# Substitutions in a nanobody designed against ribosomal protein uS8

The target was bacterial small ribosomal subunit protein uS8.

Target sequence: MITDPIADLLTRIRNASRARHEFVLIPYSKIKESLVTVLSAEGFIGEVKIVRNEKFPQLKVFLIPENSAIELVRKSTPGRRSYLSCSDLRPVKNGYGIGIVSTSKGLLITEKAIEEGLGGEYICEVY

Starting nanobody, numbered sequentially along the chain: QVQLQESGGGLVQAGDSLRLSCAASGRTSSLKSAGWFRQAPGKEREFVAGIRLSSGTGHYADFVKGRFTISRDNVKNTVYLQMNSLKPEDTAVYYCAAKDFNGRWDEPELYSYWGQGTQVTVSS

All structures and outcomes described here came from computation, and none was measured in an experiment.

## 1. Trp105Phe

The CDR3 substitution Trp105Phe left the ranking about unchanged. Either ring rested against the target's Tyr96, suggesting that the smaller aromatic side chain sufficed. Binder His59 added a contact with target Asn94, but the starting design remained the reference, the best design so far.

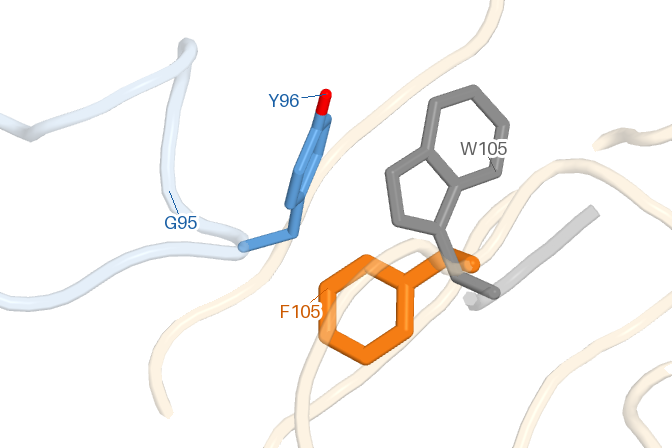
Trp105Phe beside target Gly95 and Tyr96, with the old side chain in gray, the new one in orange and target residues in blue. In every panel, a dashed line is a polar contact in that particular model; only those that persist from model to model count as bonds in the text.

## 2. Ser54Phe and Gly58Gln

With Ser54Phe and Gly58Gln in CDR2, the candidate ranked lower and was dropped. Serine had hydrogen-bonded to target Glu42, whereas phenylalanine, lacking a side-chain donor, only grazed Glu42 and Ala41. The glutamine found no lasting partner. The missing hydrogen bond was a plausible cause, although neither substitution was tested alone.

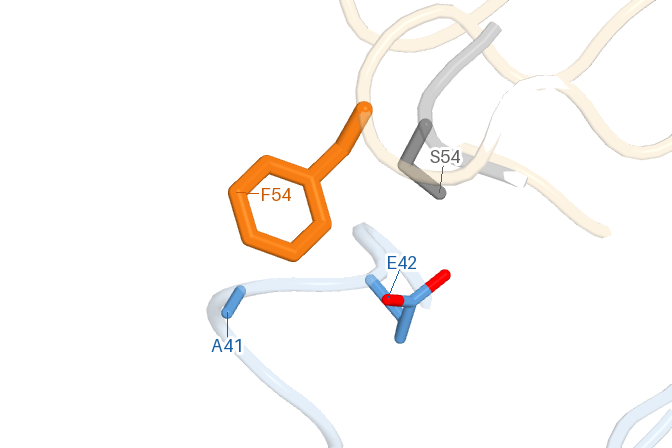
Ser54Phe with target Ala41 and Glu42.

## 3. Lys99Arg and Phe101Tyr

The CDR3 pair Lys99Arg and Phe101Tyr came out ahead in the prediction, and both entered the reference. Position 99 made no persistent target contact before or after, and tyrosine lay against target Ile64, Glu66 and Asn67 just as phenylalanine had. The backbone of binder Asn102 gained a hydrogen bond to target Asn67, while binder Arg52 lost one to target Gly97. These contacts did not clearly explain the gain.

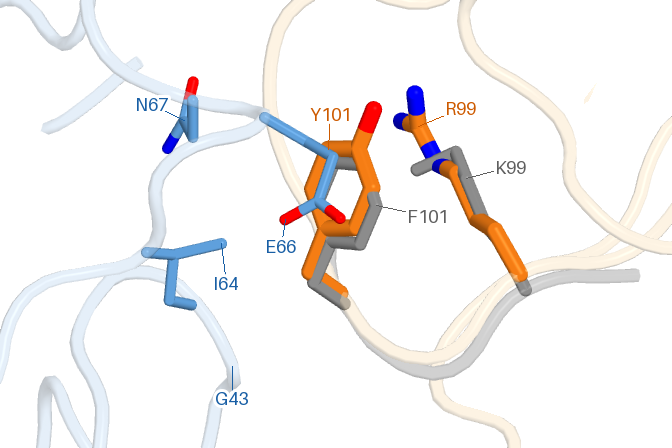
Phe101Tyr and Lys99Arg with target Gly43, Ile64, Glu66 and Asn67.

## 4. Arg52Lys and Thr57Phe

After Arg52Lys and Thr57Phe in CDR2, the modelled interface deteriorated sharply, so the reference stood. Arginine had formed salt bridges with target Glu42 and Glu111 and leaned on Ile98. Lysine still reached Glu111 and the target backbone, but lost Glu42 and Ile98. Phenylalanine traded threonine's hydrogen bond to Glu111 for contacts with target Pro91 and Asn94, and binder Ser54 also released Glu42. Fewer polar partners for the two glutamates may have been the cost.

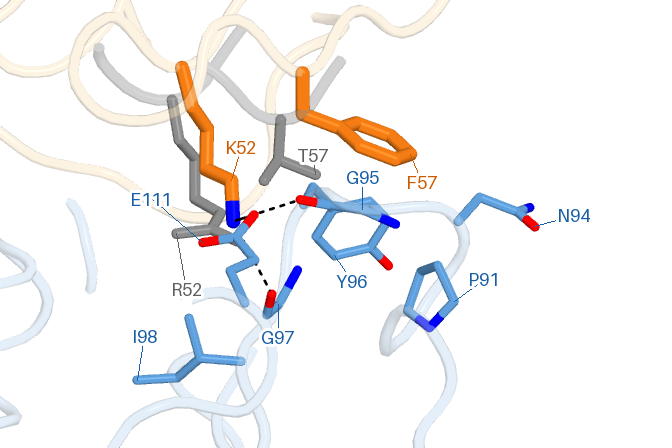
Arg52Lys and Thr57Phe with target Pro91, Asn94 to Ile98, and Glu111.

## 5. Gly103Asn

Gly103Asn, alone in CDR3, improved the modelled interface and was carried forward. Glycine had only brushed the target, whereas asparagine hydrogen-bonded to the backbone of target Glu66. The neighbouring binder residue Arg104 gained hydrogen bonds to the backbones of target Ala69 and Tyr127 and settled against the latter. These additions apparently outweighed lost packing at binder positions 57, 101 and 105.

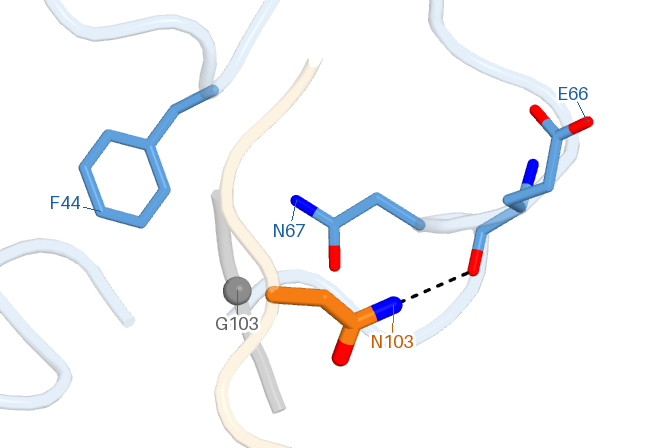
Gly103Asn with target Phe44, Glu66 and Asn67.

## 6. Lys32Ile and Thr57Lys

Combining Lys32Ile in CDR1 with Thr57Lys in CDR2 put the candidate far behind in the prediction, and neither was kept. Isoleucine still touched target Gly43 but could not replace lysine's hydrogen bond to the backbone of target Ala41. At position 57, the hydrogen bond to target Glu111 gave way to simple packing, with no salt bridge despite the opposite charges. Either polar loss could have mattered.

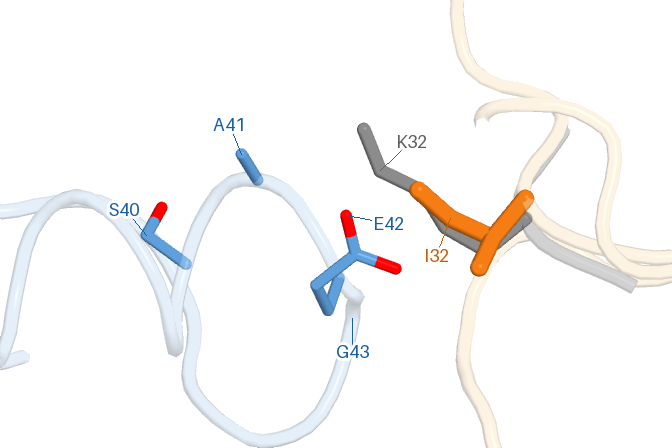
Lys32Ile with target Ser40, Ala41, Glu42 and Gly43.

## 7. Ser54Glu and Arg104Leu

The candidate carrying Ser54Glu in CDR2 and Arg104Leu in CDR3 ranked far lower and was discarded. It could not be placed reliably on the target, so only the old contacts offered clues. Glutamate may have been repelled by target Glu42, serine's former partner, and leucine could not have supplied arginine's hydrogen bonds to the target backbone.

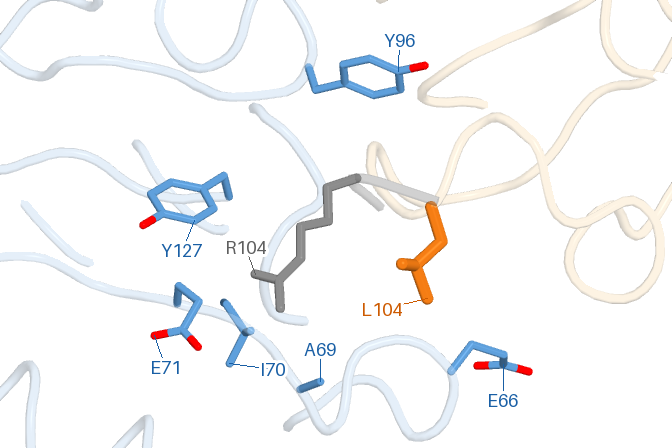
Arg104Leu laid onto the reference pose, with target Glu66, Ala69, Tyr96 and Tyr127.

## 8. Arg104Tyr

On its own, Arg104Tyr in CDR3 made the modelled interface deteriorate greatly, and arginine stayed. Tyrosine lay against target Lys93 and Tyr96 but gave up the backbone hydrogen bonds to target Ala69 and Tyr127. Arginine's reach and multiple donors probably suited this site, a reading that also fitted the leucine candidate.

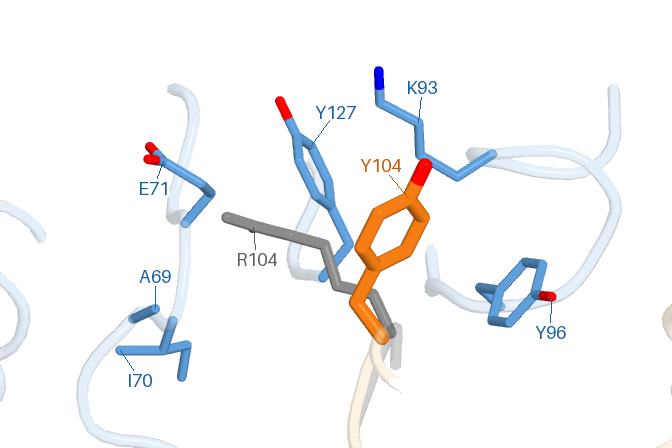
Arg104Tyr with target Ala69, Lys93, Tyr96 and Tyr127.

## 9. Gly58Asp and His59Trp

Gly58Asp and His59Trp, adjacent in CDR2, came out far behind in the prediction and were set aside. Aspartate, like glycine, only skimmed target Asn94 and Gly95. Tryptophan covered target Gly95 as well as histidine's partner Tyr96, so the local contacts explained little. Farther away, binder Arg104 lost its hydrogen bond to target Tyr127, hinting at a wider disturbance.

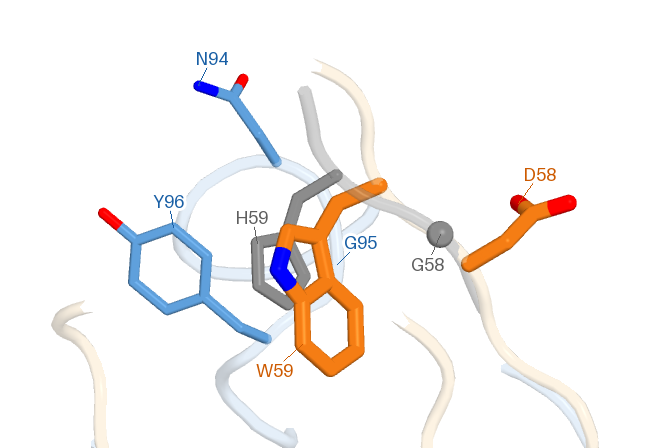
His59Trp and Gly58Asp with target Asn94, Gly95 and Tyr96.

## 10. Arg52Leu and Leu110Ser

With Arg52Leu in CDR2 and Leu110Ser in CDR3, the candidate ranked far below the reference, which was retained. No dependable binding arrangement emerged. Binder Leu110 had scarcely reached target Glu66, whereas Arg52 had engaged the target's Glu42, Glu111, Gly95, Gly97 and Ile98. Losing arginine therefore seemed the likelier cause.

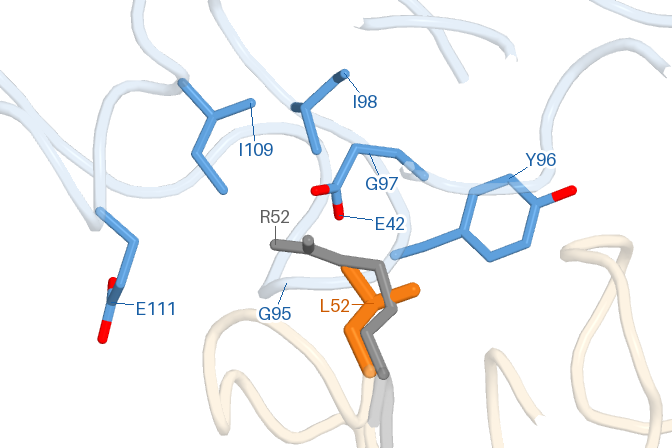
Arg52Leu with target Glu42, Gly95 to Ile98, and Glu111.

## 11. Arg52Lys and Asn102Tyr

Pairing Arg52Lys in CDR2 with Asn102Tyr in CDR3 left the candidate far behind in the prediction, and it was dropped. Its position on the target was uncertain. Asparagine had fitted closely, hydrogen-bonding to the backbone of target Glu42 and, through its own backbone, to Gly43. Tyrosine may have crowded this loop, but the lysine could also have contributed.

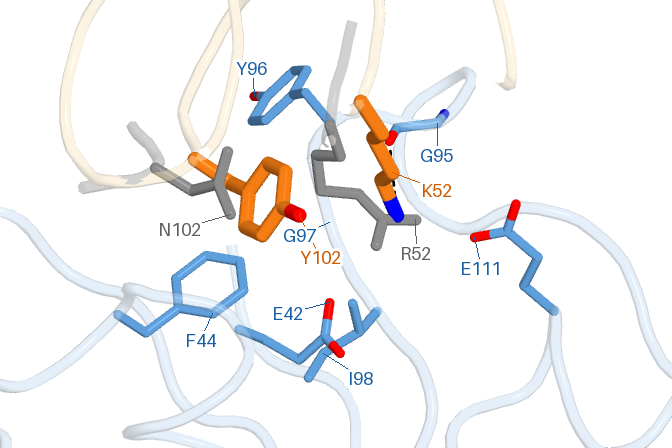
Arg52Lys and Asn102Tyr with target Glu42, Phe44, Gly95 to Ile98, and Glu111.

## 12. Asn102Glu

The single CDR3 substitution Asn102Glu ranked far lower and was not kept. Again the model gave no trustworthy placement, this time because of position 102 alone. Charged glutamate could not donate asparagine's hydrogen bond to the backbone of target Glu42, and its extra length probably fitted poorly beside target Phe44.

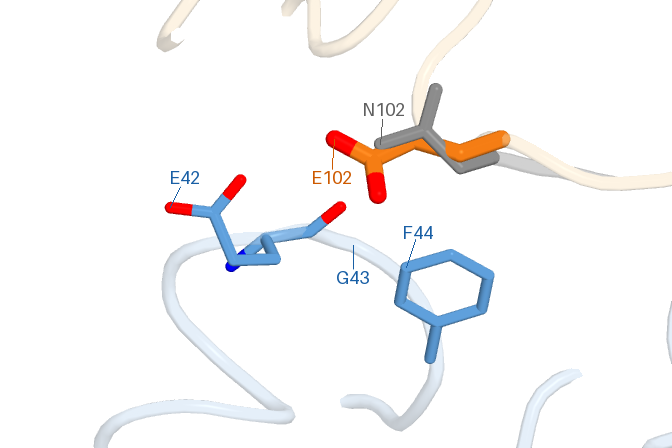
Asn102Glu laid onto the reference pose, with target Glu42, Gly43 and Phe44.

## 13. Ser54Asn and Asn102Ser

With Ser54Asn in CDR2 and Asn102Ser in CDR3, the modelled interface improved greatly, giving a new reference. Binder Asn54 preserved the hydrogen bond to target Glu42 and added contact with Ala41. Binder Ser102 kept both hydrogen bonds to the target backbone and nestled against target Gly43 instead of Phe44.

Meanwhile, binder Arg52 lost both salt bridges, now resting against target Glu42 and gaining a hydrogen bond to the backbone of target Tyr96. A closer fit of small polar groups may have explained the gain, but neither substitution could be credited separately.

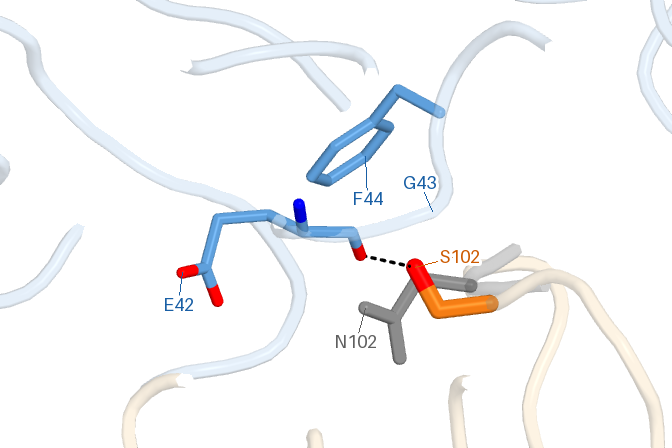
Asn102Ser with target Glu42, Gly43 and Phe44.

## 14. Asn54Arg and Asn103Trp

Asn54Arg in CDR2 together with Asn103Trp in CDR3 ranked far lower, so both asparagines stayed. The candidate had no reliable modelled placement. In the reference, binder Asn54 had hydrogen-bonded to target Glu42, while binder Asn103 sat among target Phe44, Asn67 and Tyr127 and hydrogen-bonded to Asn67. Either site may have lacked room for a much larger side chain.

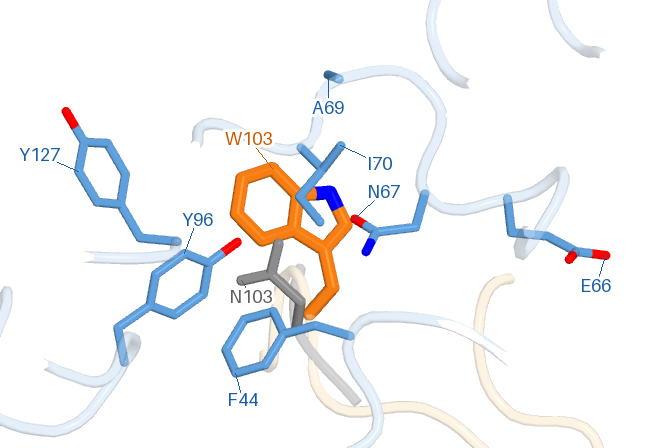
Asn103Trp with target Phe44, Glu66, Asn67, Tyr96 and Tyr127.

## 15. Arg52Ile and His59Phe

The CDR2 substitutions Arg52Ile and His59Phe came out behind in the prediction and were not adopted. Isoleucine touched target Glu42 and Phe44, and phenylalanine lay along target Gly95 to Gly97. Gone were the hydrogen bonds to the target backbone, from arginine to Gly95 and Tyr96 and from histidine to Asn94 and Tyr96. Nonpolar packing apparently did not compensate, even with new hydrogen bonds between binder Thr57 and target Glu111.

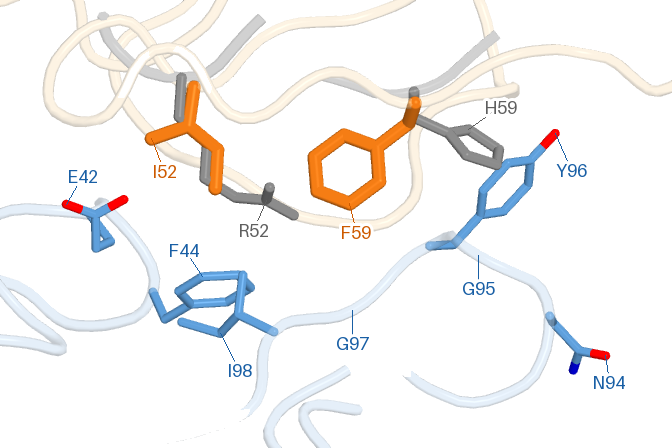
Arg52Ile and His59Phe with target Glu42, Phe44 and Asn94 to Ile98.

## 16. Arg52Pro and Leu110Phe

After Arg52Pro in CDR2 and Leu110Phe in CDR3, the modelled interface deteriorated severely, and the reference held. No convincing bound arrangement was found. Proline could not reproduce arginine's hydrogen bonds and may have distorted CDR2, while the effect of replacing leucine beside target Glu66 remained unresolved.

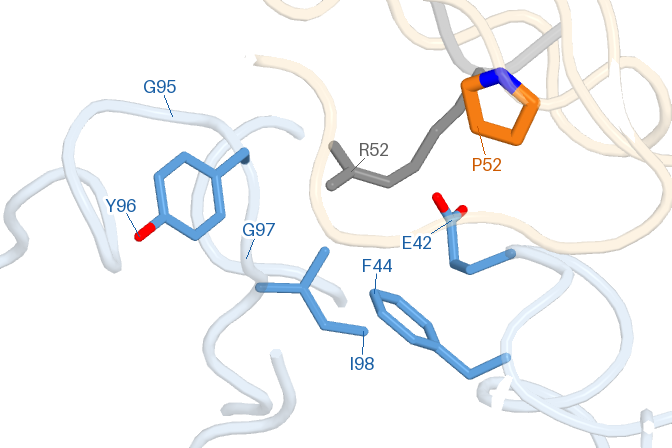
Arg52Pro with target Glu42, Phe44 and Gly95 to Ile98.

## What the predictions favored against uS8

The best design was candidate 13, which ranked far higher than the start and carried Ser54Asn, Lys99Arg, Phe101Tyr, Asn102Ser and Gly103Asn.

Final sequence: QVQLQESGGGLVQAGDSLRLSCAASGRTSSLKSAGWFRQAPGKEREFVAGIRLNSGTGHYADFVKGRFTISRDNVKNTVYLQMNSLKPEDTAVYYCAARDYSNRWDEPELYSYWGQGTQVTVSS

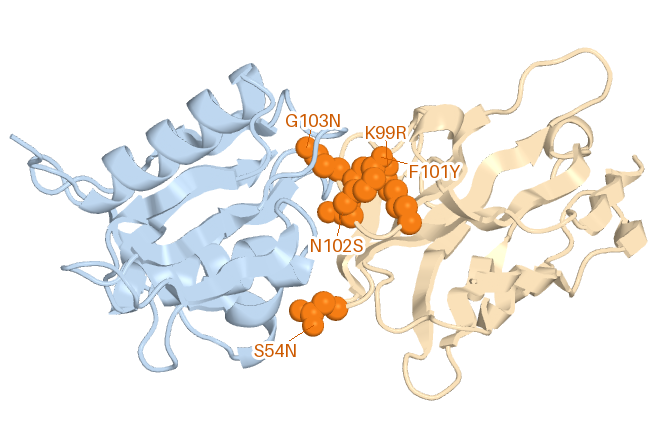
The final complex, with the target in pale blue, the binder in pale orange and side chains that differ from the start as orange spheres.

The predictions favored hydrogen bonds to the backbone of the target's loops. Compact polar side chains suited binder positions 54 and 102, beside target Ala41 to Gly43, and position 103, beside target Asn67. Arginine was preferred at binder position 104, which finally bonded to the backbone of target Glu66. It also appeared preferable at 52, against target Gly95 to Ile98, although that position was never changed alone and its salt bridges proved dispensable.

The binder's Lys32, Ser55, Thr57 and His59 supported this polar interface. Aromatic rings at binder position 101, against target Ile64 and Glu66, and at 105, against target Tyr96, provided packing and tolerated conservative exchange.

The clearest things to avoid were glutamate at 102 and tyrosine at 104. Paired substitutions further argued against bulky side chains at 54, 102 and 103, and against trading hydrogen-bond donors for nonpolar surface.